Engineer: The target is a muconolactone isomerase domain-containing protein from Pseudomonadota.

Target sequence: MEFLVRLEFAFPDEETKNAIVAAERDAGNALQEQGVLLRIWRDPGQPANWTLWKAADATEFHTIFSGLPAFPYFRNVRIHPLASHPIDPGHQV

Starting minibinder: MTKQEKLLKLLEYLIEKDPKNRGKYKLEYKRVKASERAVSFAISFLKVLAIEDGRMDIVEMLEAVENS

Predicted complex (target, then binder):
């Protein structure tokens, strides 16, 4: 199952941001290697990312997403579950 | 009531009325109780869980809180 997620983030200060961003980058790279984090884009001009995830179900996604180092600083999270479409039946990421 | 307070009340109800997902409701209750910033993730995740379960009644309750 795929999950399209828009999230905003707000860090309390630069020291916290710098400490968390490095760990978040490492976690994100590991999840990309596992085929779990499929795509990530900046939302231009906003402290926000669009992300595409693969997990077996909502429970697995919840465990993975809520375990991210930056998760405590996420705001305005929107999660959209996605199903396959006949036009792209081979795209089951 | 604030959106945070409305969600906490809804979670208390769902813990009793949807015992299948009690653990998840309790986890999100704890997060939402600790911080208002946890509201958006809790609502969005629980809507996805309810959609998976075919519980559109629960989706509607969550949307009512979301839109309040």
């Amino acid at each position: 199952m795929e999950f399209l997620v828009r999230l905003e983030f707000a860090f309390p200060d630069e020291e916290t941001k710098n400490a968390i961003v490095a760990a978040e980058r490492d976690a994100g790279n590991a999840l990309q290697e596992q085929g779990v984090l499929l795509r990530i884009w900046r939302d231009p001009g906003q402290p926000a990312n669009w992300t595409l995830w693969k997990a077996a179900d909502a429970t697995e996604f919840h465990t993975i997403f809520s375990g991210l180092p930056a998760f405590p600083y996420f705001r305005n999270v929107r999660i959209h579950p996605l199903a396959s479409h006949p036009i792209d039946p081979g795209h089951q990421v | 009531m604030t959106k945070q307070e409305k969600l906490l009340k809804l979670l208390e109800y769902l813990i009793e009325k949807d015992p299948k997902n009690r653990g998840k409701y309790k986890l999100e209750y704890k997060r939402v109780k600790a911080s208002e910033r946890a509201v958006s993730f809790a609502i969005s995740f629980l809507k996805v869980l309810a959609i998976e379960d075919g519980r559109m009644d629960i989706v509607e309750m969550l949307e009512a809180v979301e839109n309040s």

Analyst: Every structure, gain, loss and tie here is a computational estimate, not a measurement.

Engineer: The first round swaps E to D at binder position 28, in helix 2, where glutamate hydrogen-bonds to the target's H62. Does the variant retain, exceed or fall short of the starting design's binding?

Analyst: It falls far short in the prediction, with no reliable binding mode. Aspartate may be too short to reach the histidine.

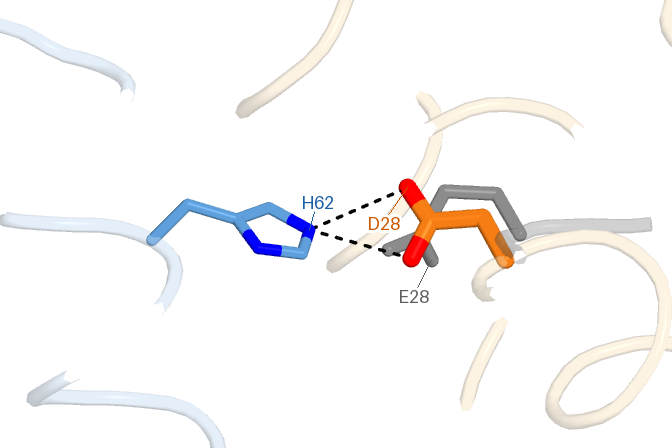
E to D at position 28 beside target H62, with the old side chain gray, the new one orange and target residues blue. Here and below, any dashes link polar atoms that lie close in one sampled model; a bond that most other predictions lack is treated as absent in the text.

Engineer: Next is R to N at 37, in helix 3, where arginine only grazes target P72 through R75. Better binder, worse or equivalent?

Analyst: A better predicted binder, and it becomes the current lead. Asparagine rests against target R75, perhaps helped by removing a like charge. The binder's L27 contact with target H62 and R31 bond to target S66 disappear.

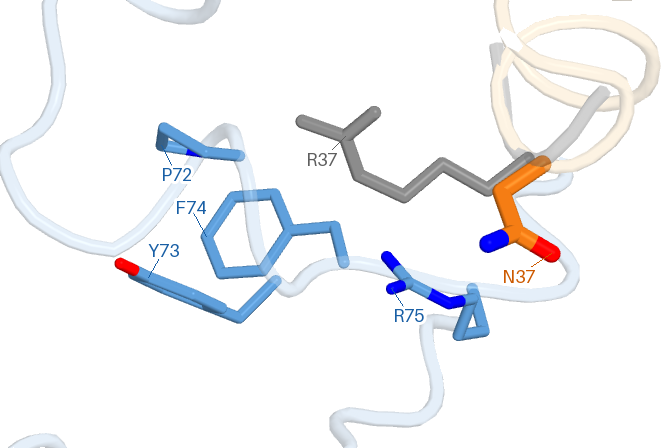
R to N at 37, with target P72, Y73, F74 and R75.

Engineer: How does F to L at 41, in helix 3, affect complex formation? The ring lies against target H62, F65, F71, V77 and I79.

Analyst: It is predicted to be strongly disfavoured. Leucine loses target H62 and I79, and probably underfills this largely hydrophobic patch.

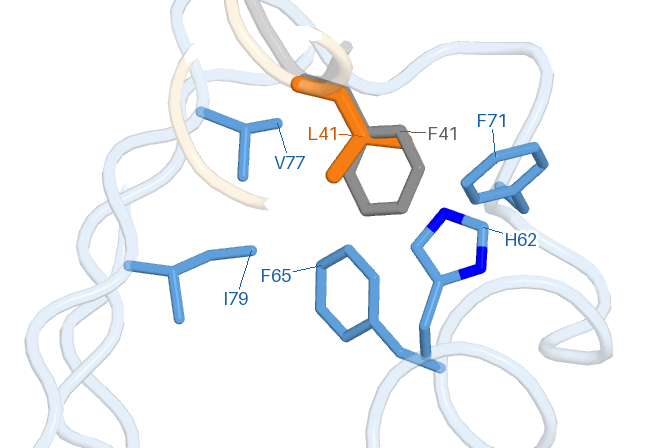
F to L at 41, with target H62, F65, F71, V77 and I79.

Engineer: Helix 3's E52 touches target D57 and A58, hydrogen-bonding to the latter's backbone. After E to K at 52, does the binder attach better?

Analyst: No, far less well in the model, with no convincing placement. Target A58 begins a helix, where exposed backbone NH groups probably disfavour a positive charge.

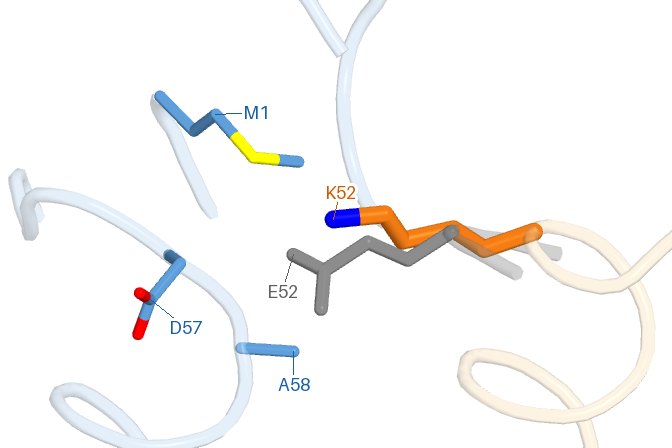
E to K at 52, with target M1, D57 and A58.

Engineer: Helix 3's L49 just brushes target A58 and T59. Does L to F at 49 retain, exceed or fall short of the current lead?

Analyst: Predicted binding falls far short. The ring meets target A58, T59 and H62, but binder K24 loses target T59, and binder S44's backbone bond shifts from target I79 to V77. The bulk may displace the binder.

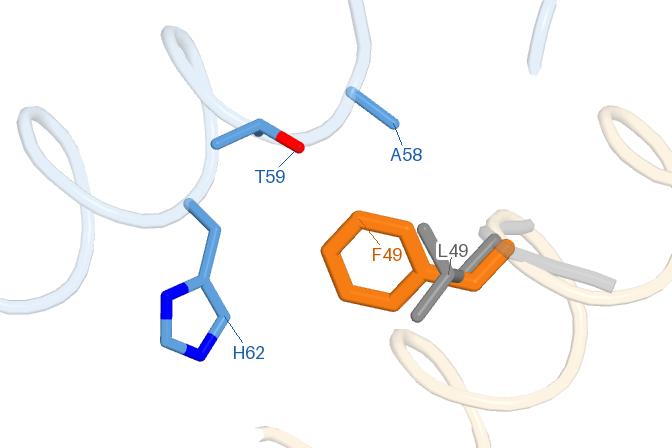
L to F at 49, with target A58, T59 and H62.

Engineer: Helix 3's F45 sits against target A58 and H62. Is F to V at 45 better, worse or equivalent?

Analyst: A much worse predicted binder. Valine touches target H62 and I79 but loses A58, likely covering too little surface.

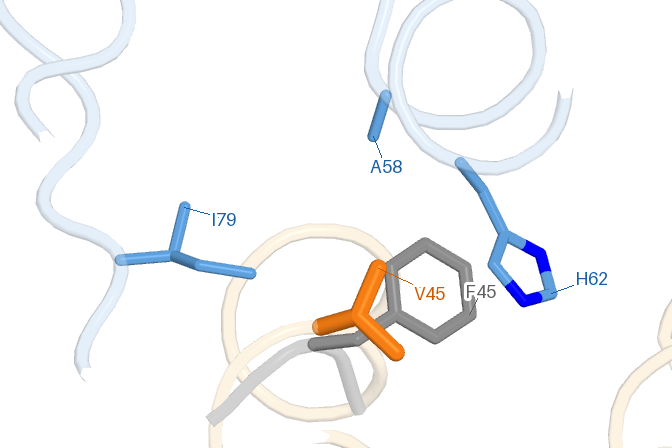
F to V at 45, with target A58, H62 and I79.

Engineer: What does F to R at 41 do to complex formation? This is the ring in the target's patch around F65 and F71.

Analyst: It is predicted to be heavily disfavoured, and no dependable arrangement emerges. Burying a charge among hydrophobic groups is probably costly.

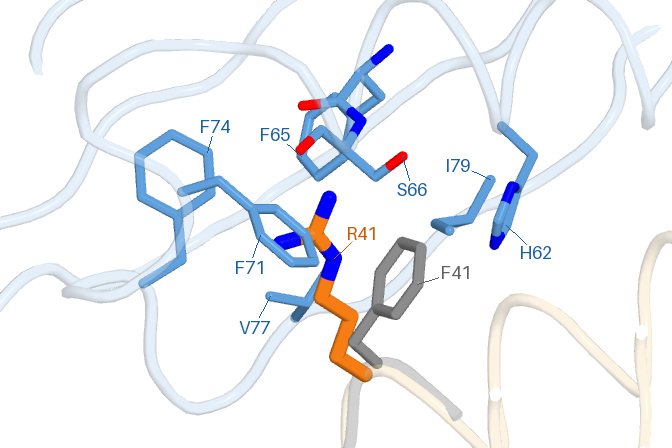
F to R at 41, overlaid on the current lead's pose, with target H62, F65, F71, V77 and I79.

Engineer: Helix 3's S44 touches target R78 and I79 and hydrogen-bonds to I79's backbone. Does S to F at 44 improve attachment?

Analyst: No, modelled attachment is far weaker, without a trustworthy pose. The ring lacks serine's hydroxyl and probably crowds the target's strand.

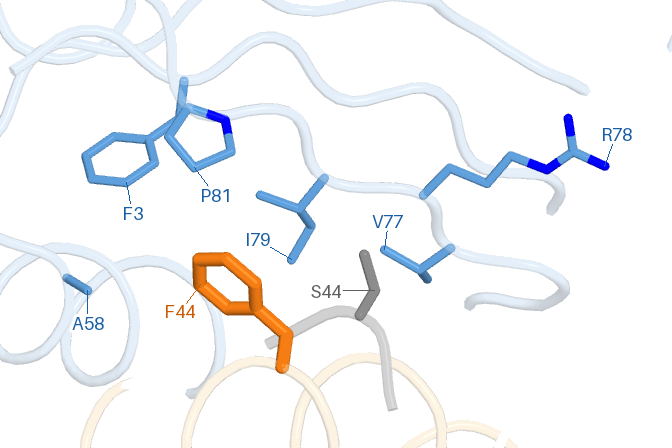
S to F at 44, with target F3, V77, R78, I79 and P81.

Engineer: S40, in the same helix, touches target N76 and hydrogen-bonds to the N76 and V77 backbone. How does S to Y at 40 compare with the current lead?

Analyst: It falls far short in the prediction, and its placement is uncertain. Tyrosine's hydroxyl probably sits too far out to replace serine's.

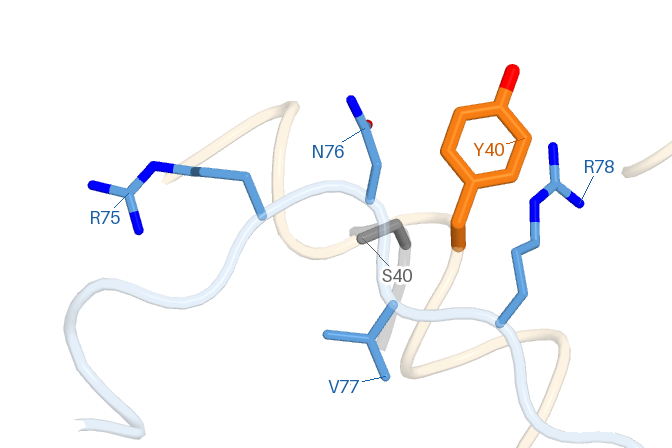
S to Y at 40, with target R75 through R78.

Engineer: And S to D at 44, replacing the serine bonded to target I79's backbone: better, worse or equivalent?

Analyst: A worse predicted binder. Aspartate keeps a backbone bond and adds a salt bridge to target R78, but binder V48 loses target F3 and I79, and binder K24 its bond to target T59. Even modest enlargement may disturb the fit.

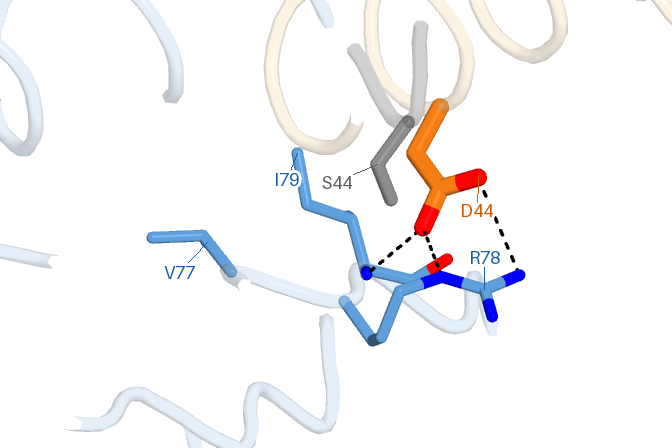
S to D at 44, with target V77, R78 and I79.

Engineer: How does E to Q at 28, the glutamate bonded to target H62, affect complex formation?

Analyst: It is predicted to be favoured, so Q28 joins N37 in the current lead. The hydrogen bond persists, so contacts don't explain the gain. Keeping the reach without partly burying a charge may help.

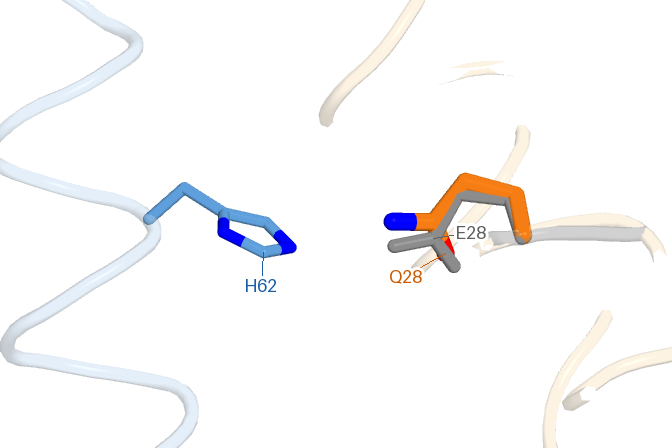
E to Q at 28, with target H62.

Engineer: Does S to K at 40, replacing the serine bonded to target N76 and V77, make the binder attach better?

Analyst: No, predicted attachment is much poorer, with no credible pose. Like tyrosine, lysine is probably too large this close to the target's backbone.

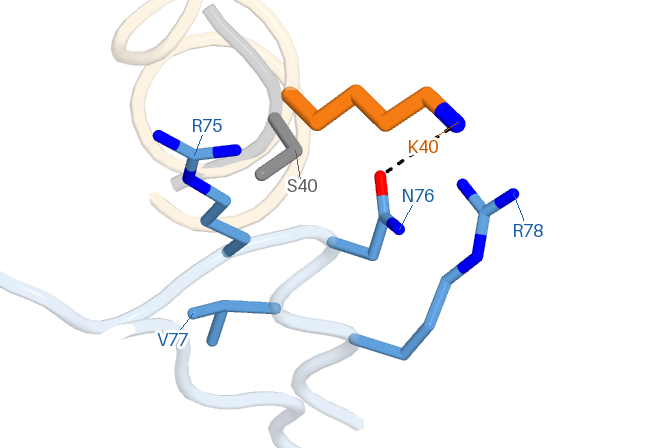
S to K at 40, with target R75 through R78.

Engineer: Helix 2's R31 hydrogen-bonds to target H62 and lies against F71. Does R to K at 31 retain, exceed or fall short of the current lead?

Analyst: Computed binding falls far short. Lysine loses the bond and only skims target S66 and F71. With the charge unchanged, arginine's flat, hydrogen-bonding tip seems to be what matters.

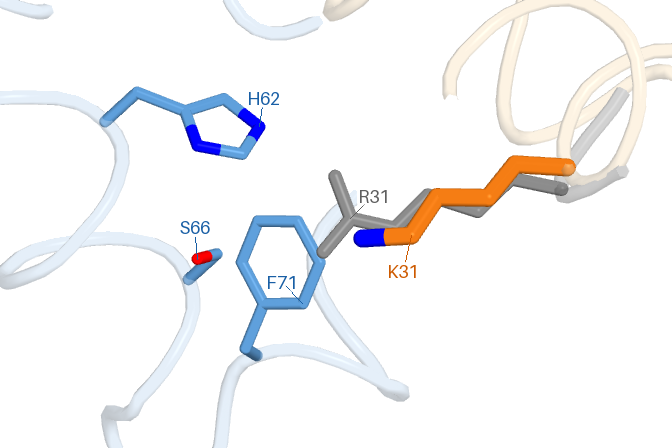
R to K at 31, with target H62, S66 and F71.

Engineer: Is E to Q at 52 better, worse or equivalent? Glutamate touches target D57 and A58 and bonds to A58's backbone.

Analyst: A worse predicted binder. Glutamine keeps the bond but loses the packing. A neutral amide may suit the helix end less well, without gaining anything in return.

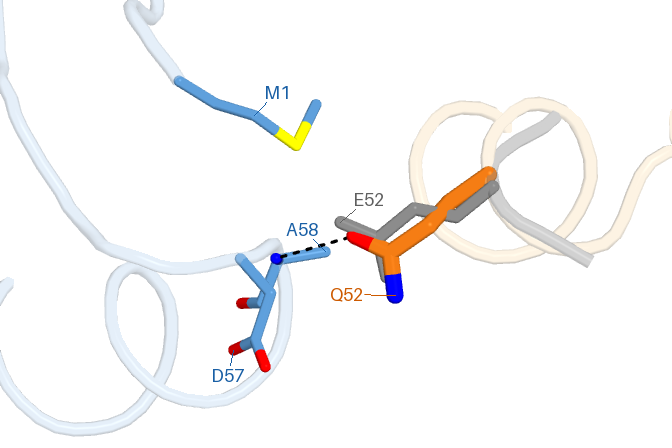
E to Q at 52, with target M1, D57 and A58.

Engineer: What does Q to F at 28, replacing the amide bonded to target H62, mean for complex formation?

Analyst: It is predicted to be disfavoured. The ring leans on the histidine, which apparently doesn't repay the lost hydrogen bond.

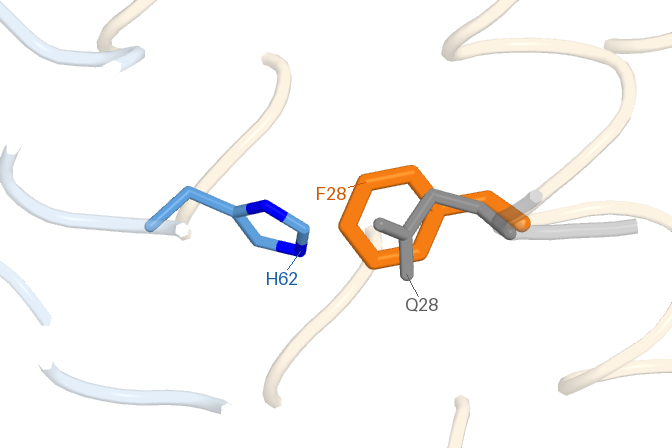
Q to F at 28, with target H62.

Engineer: Helix 2's K24 now rests on target T59. After K to Q at 24, does the binder attach better?

Analyst: Yes, it is predicted to, and Q24 enters the current lead. Glutamine leaves target T59 to touch and hydrogen-bond with H62, plausibly giving the histidine another well-matched partner.

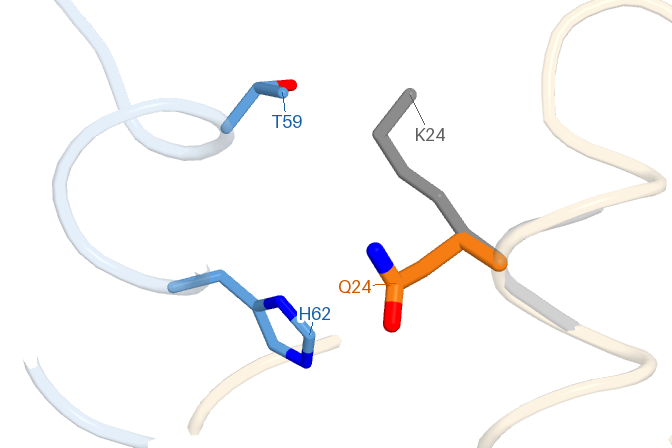
K to Q at 24, with target T59 and H62.

Engineer: How does E to L at 52 compare with the current lead? Glutamate still touches target D57 and bonds to A58's backbone.

Analyst: It roughly retains the predicted binding, so E52 stays. Leucine trades those contacts for target M1, while binder F45 gains target F61 and I79, and binder R31 bonds to target S66. These may offset the loss.

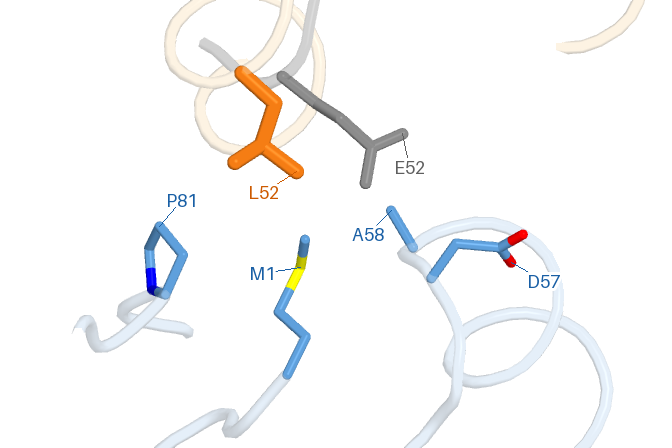
E to L at 52, with target M1, D57, A58 and P81.

Engineer: Helix 1's Q4 has no lasting target contact. Is Q to R at 4 better, worse or equivalent?

Analyst: Predicted to be about equivalent, so Q4 stays. Binder N37 gains a hydrogen bond to target R75, but the new arginine makes no lasting contact either, which probably explains the tie.

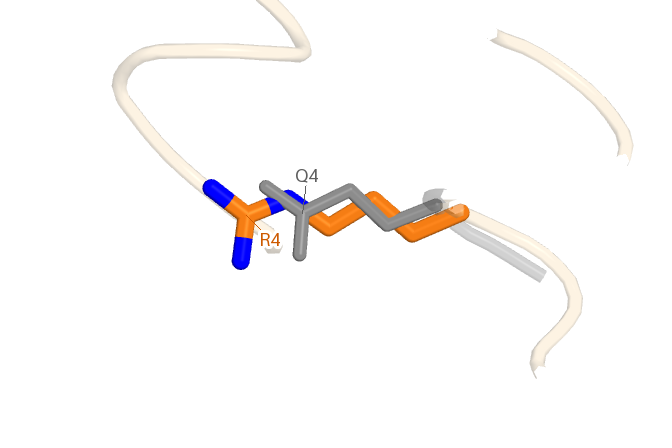
Q to R at 4, with no target residue close enough to draw.

Engineer: Which design is best overall?

Analyst: The one combining R to N at 37, E to Q at 28 and K to Q at 24. Its interface is confidently modelled, and it is predicted to bind far better than the start.

Final sequence: MTKQEKLLKLLEYLIEKDPKNRGQYKLQYKRVKASENAVSFAISFLKVLAIEDGRMDIVEMLEAVENS

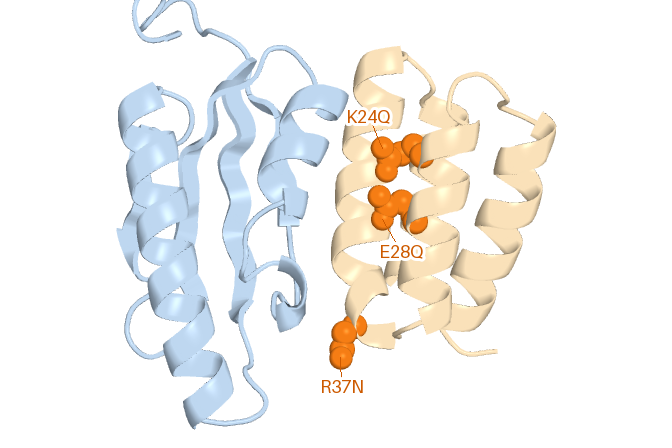
The final complex, with the target pale blue, the binder pale orange and side chains changed from the start as orange spheres.

Engineer: What does this target want from a binder?

Analyst: The predictions favor aromatic rings at binder 41 and 45, covering the target's surface from A58 and H62 to F65, F71, V77 and I79. Small serines at 40 and 44 bond to its backbone, and V48, never swapped, contacts its F3, I79 and P81. Target H62 suits glutamines at 24 and 28 and arginine at 31, while target R75 suits asparagine at 37. At 52, glutamate and leucine fare similarly, glutamine worse and lysine far worse.

The predictions argue against enlarging 40, 44 or 49, shrinking 41 or 45, charging 41, putting aspartate or phenylalanine at 28, or using lysine at 31. A new salt bridge or extra packing need not help if the neighbouring contacts suffer.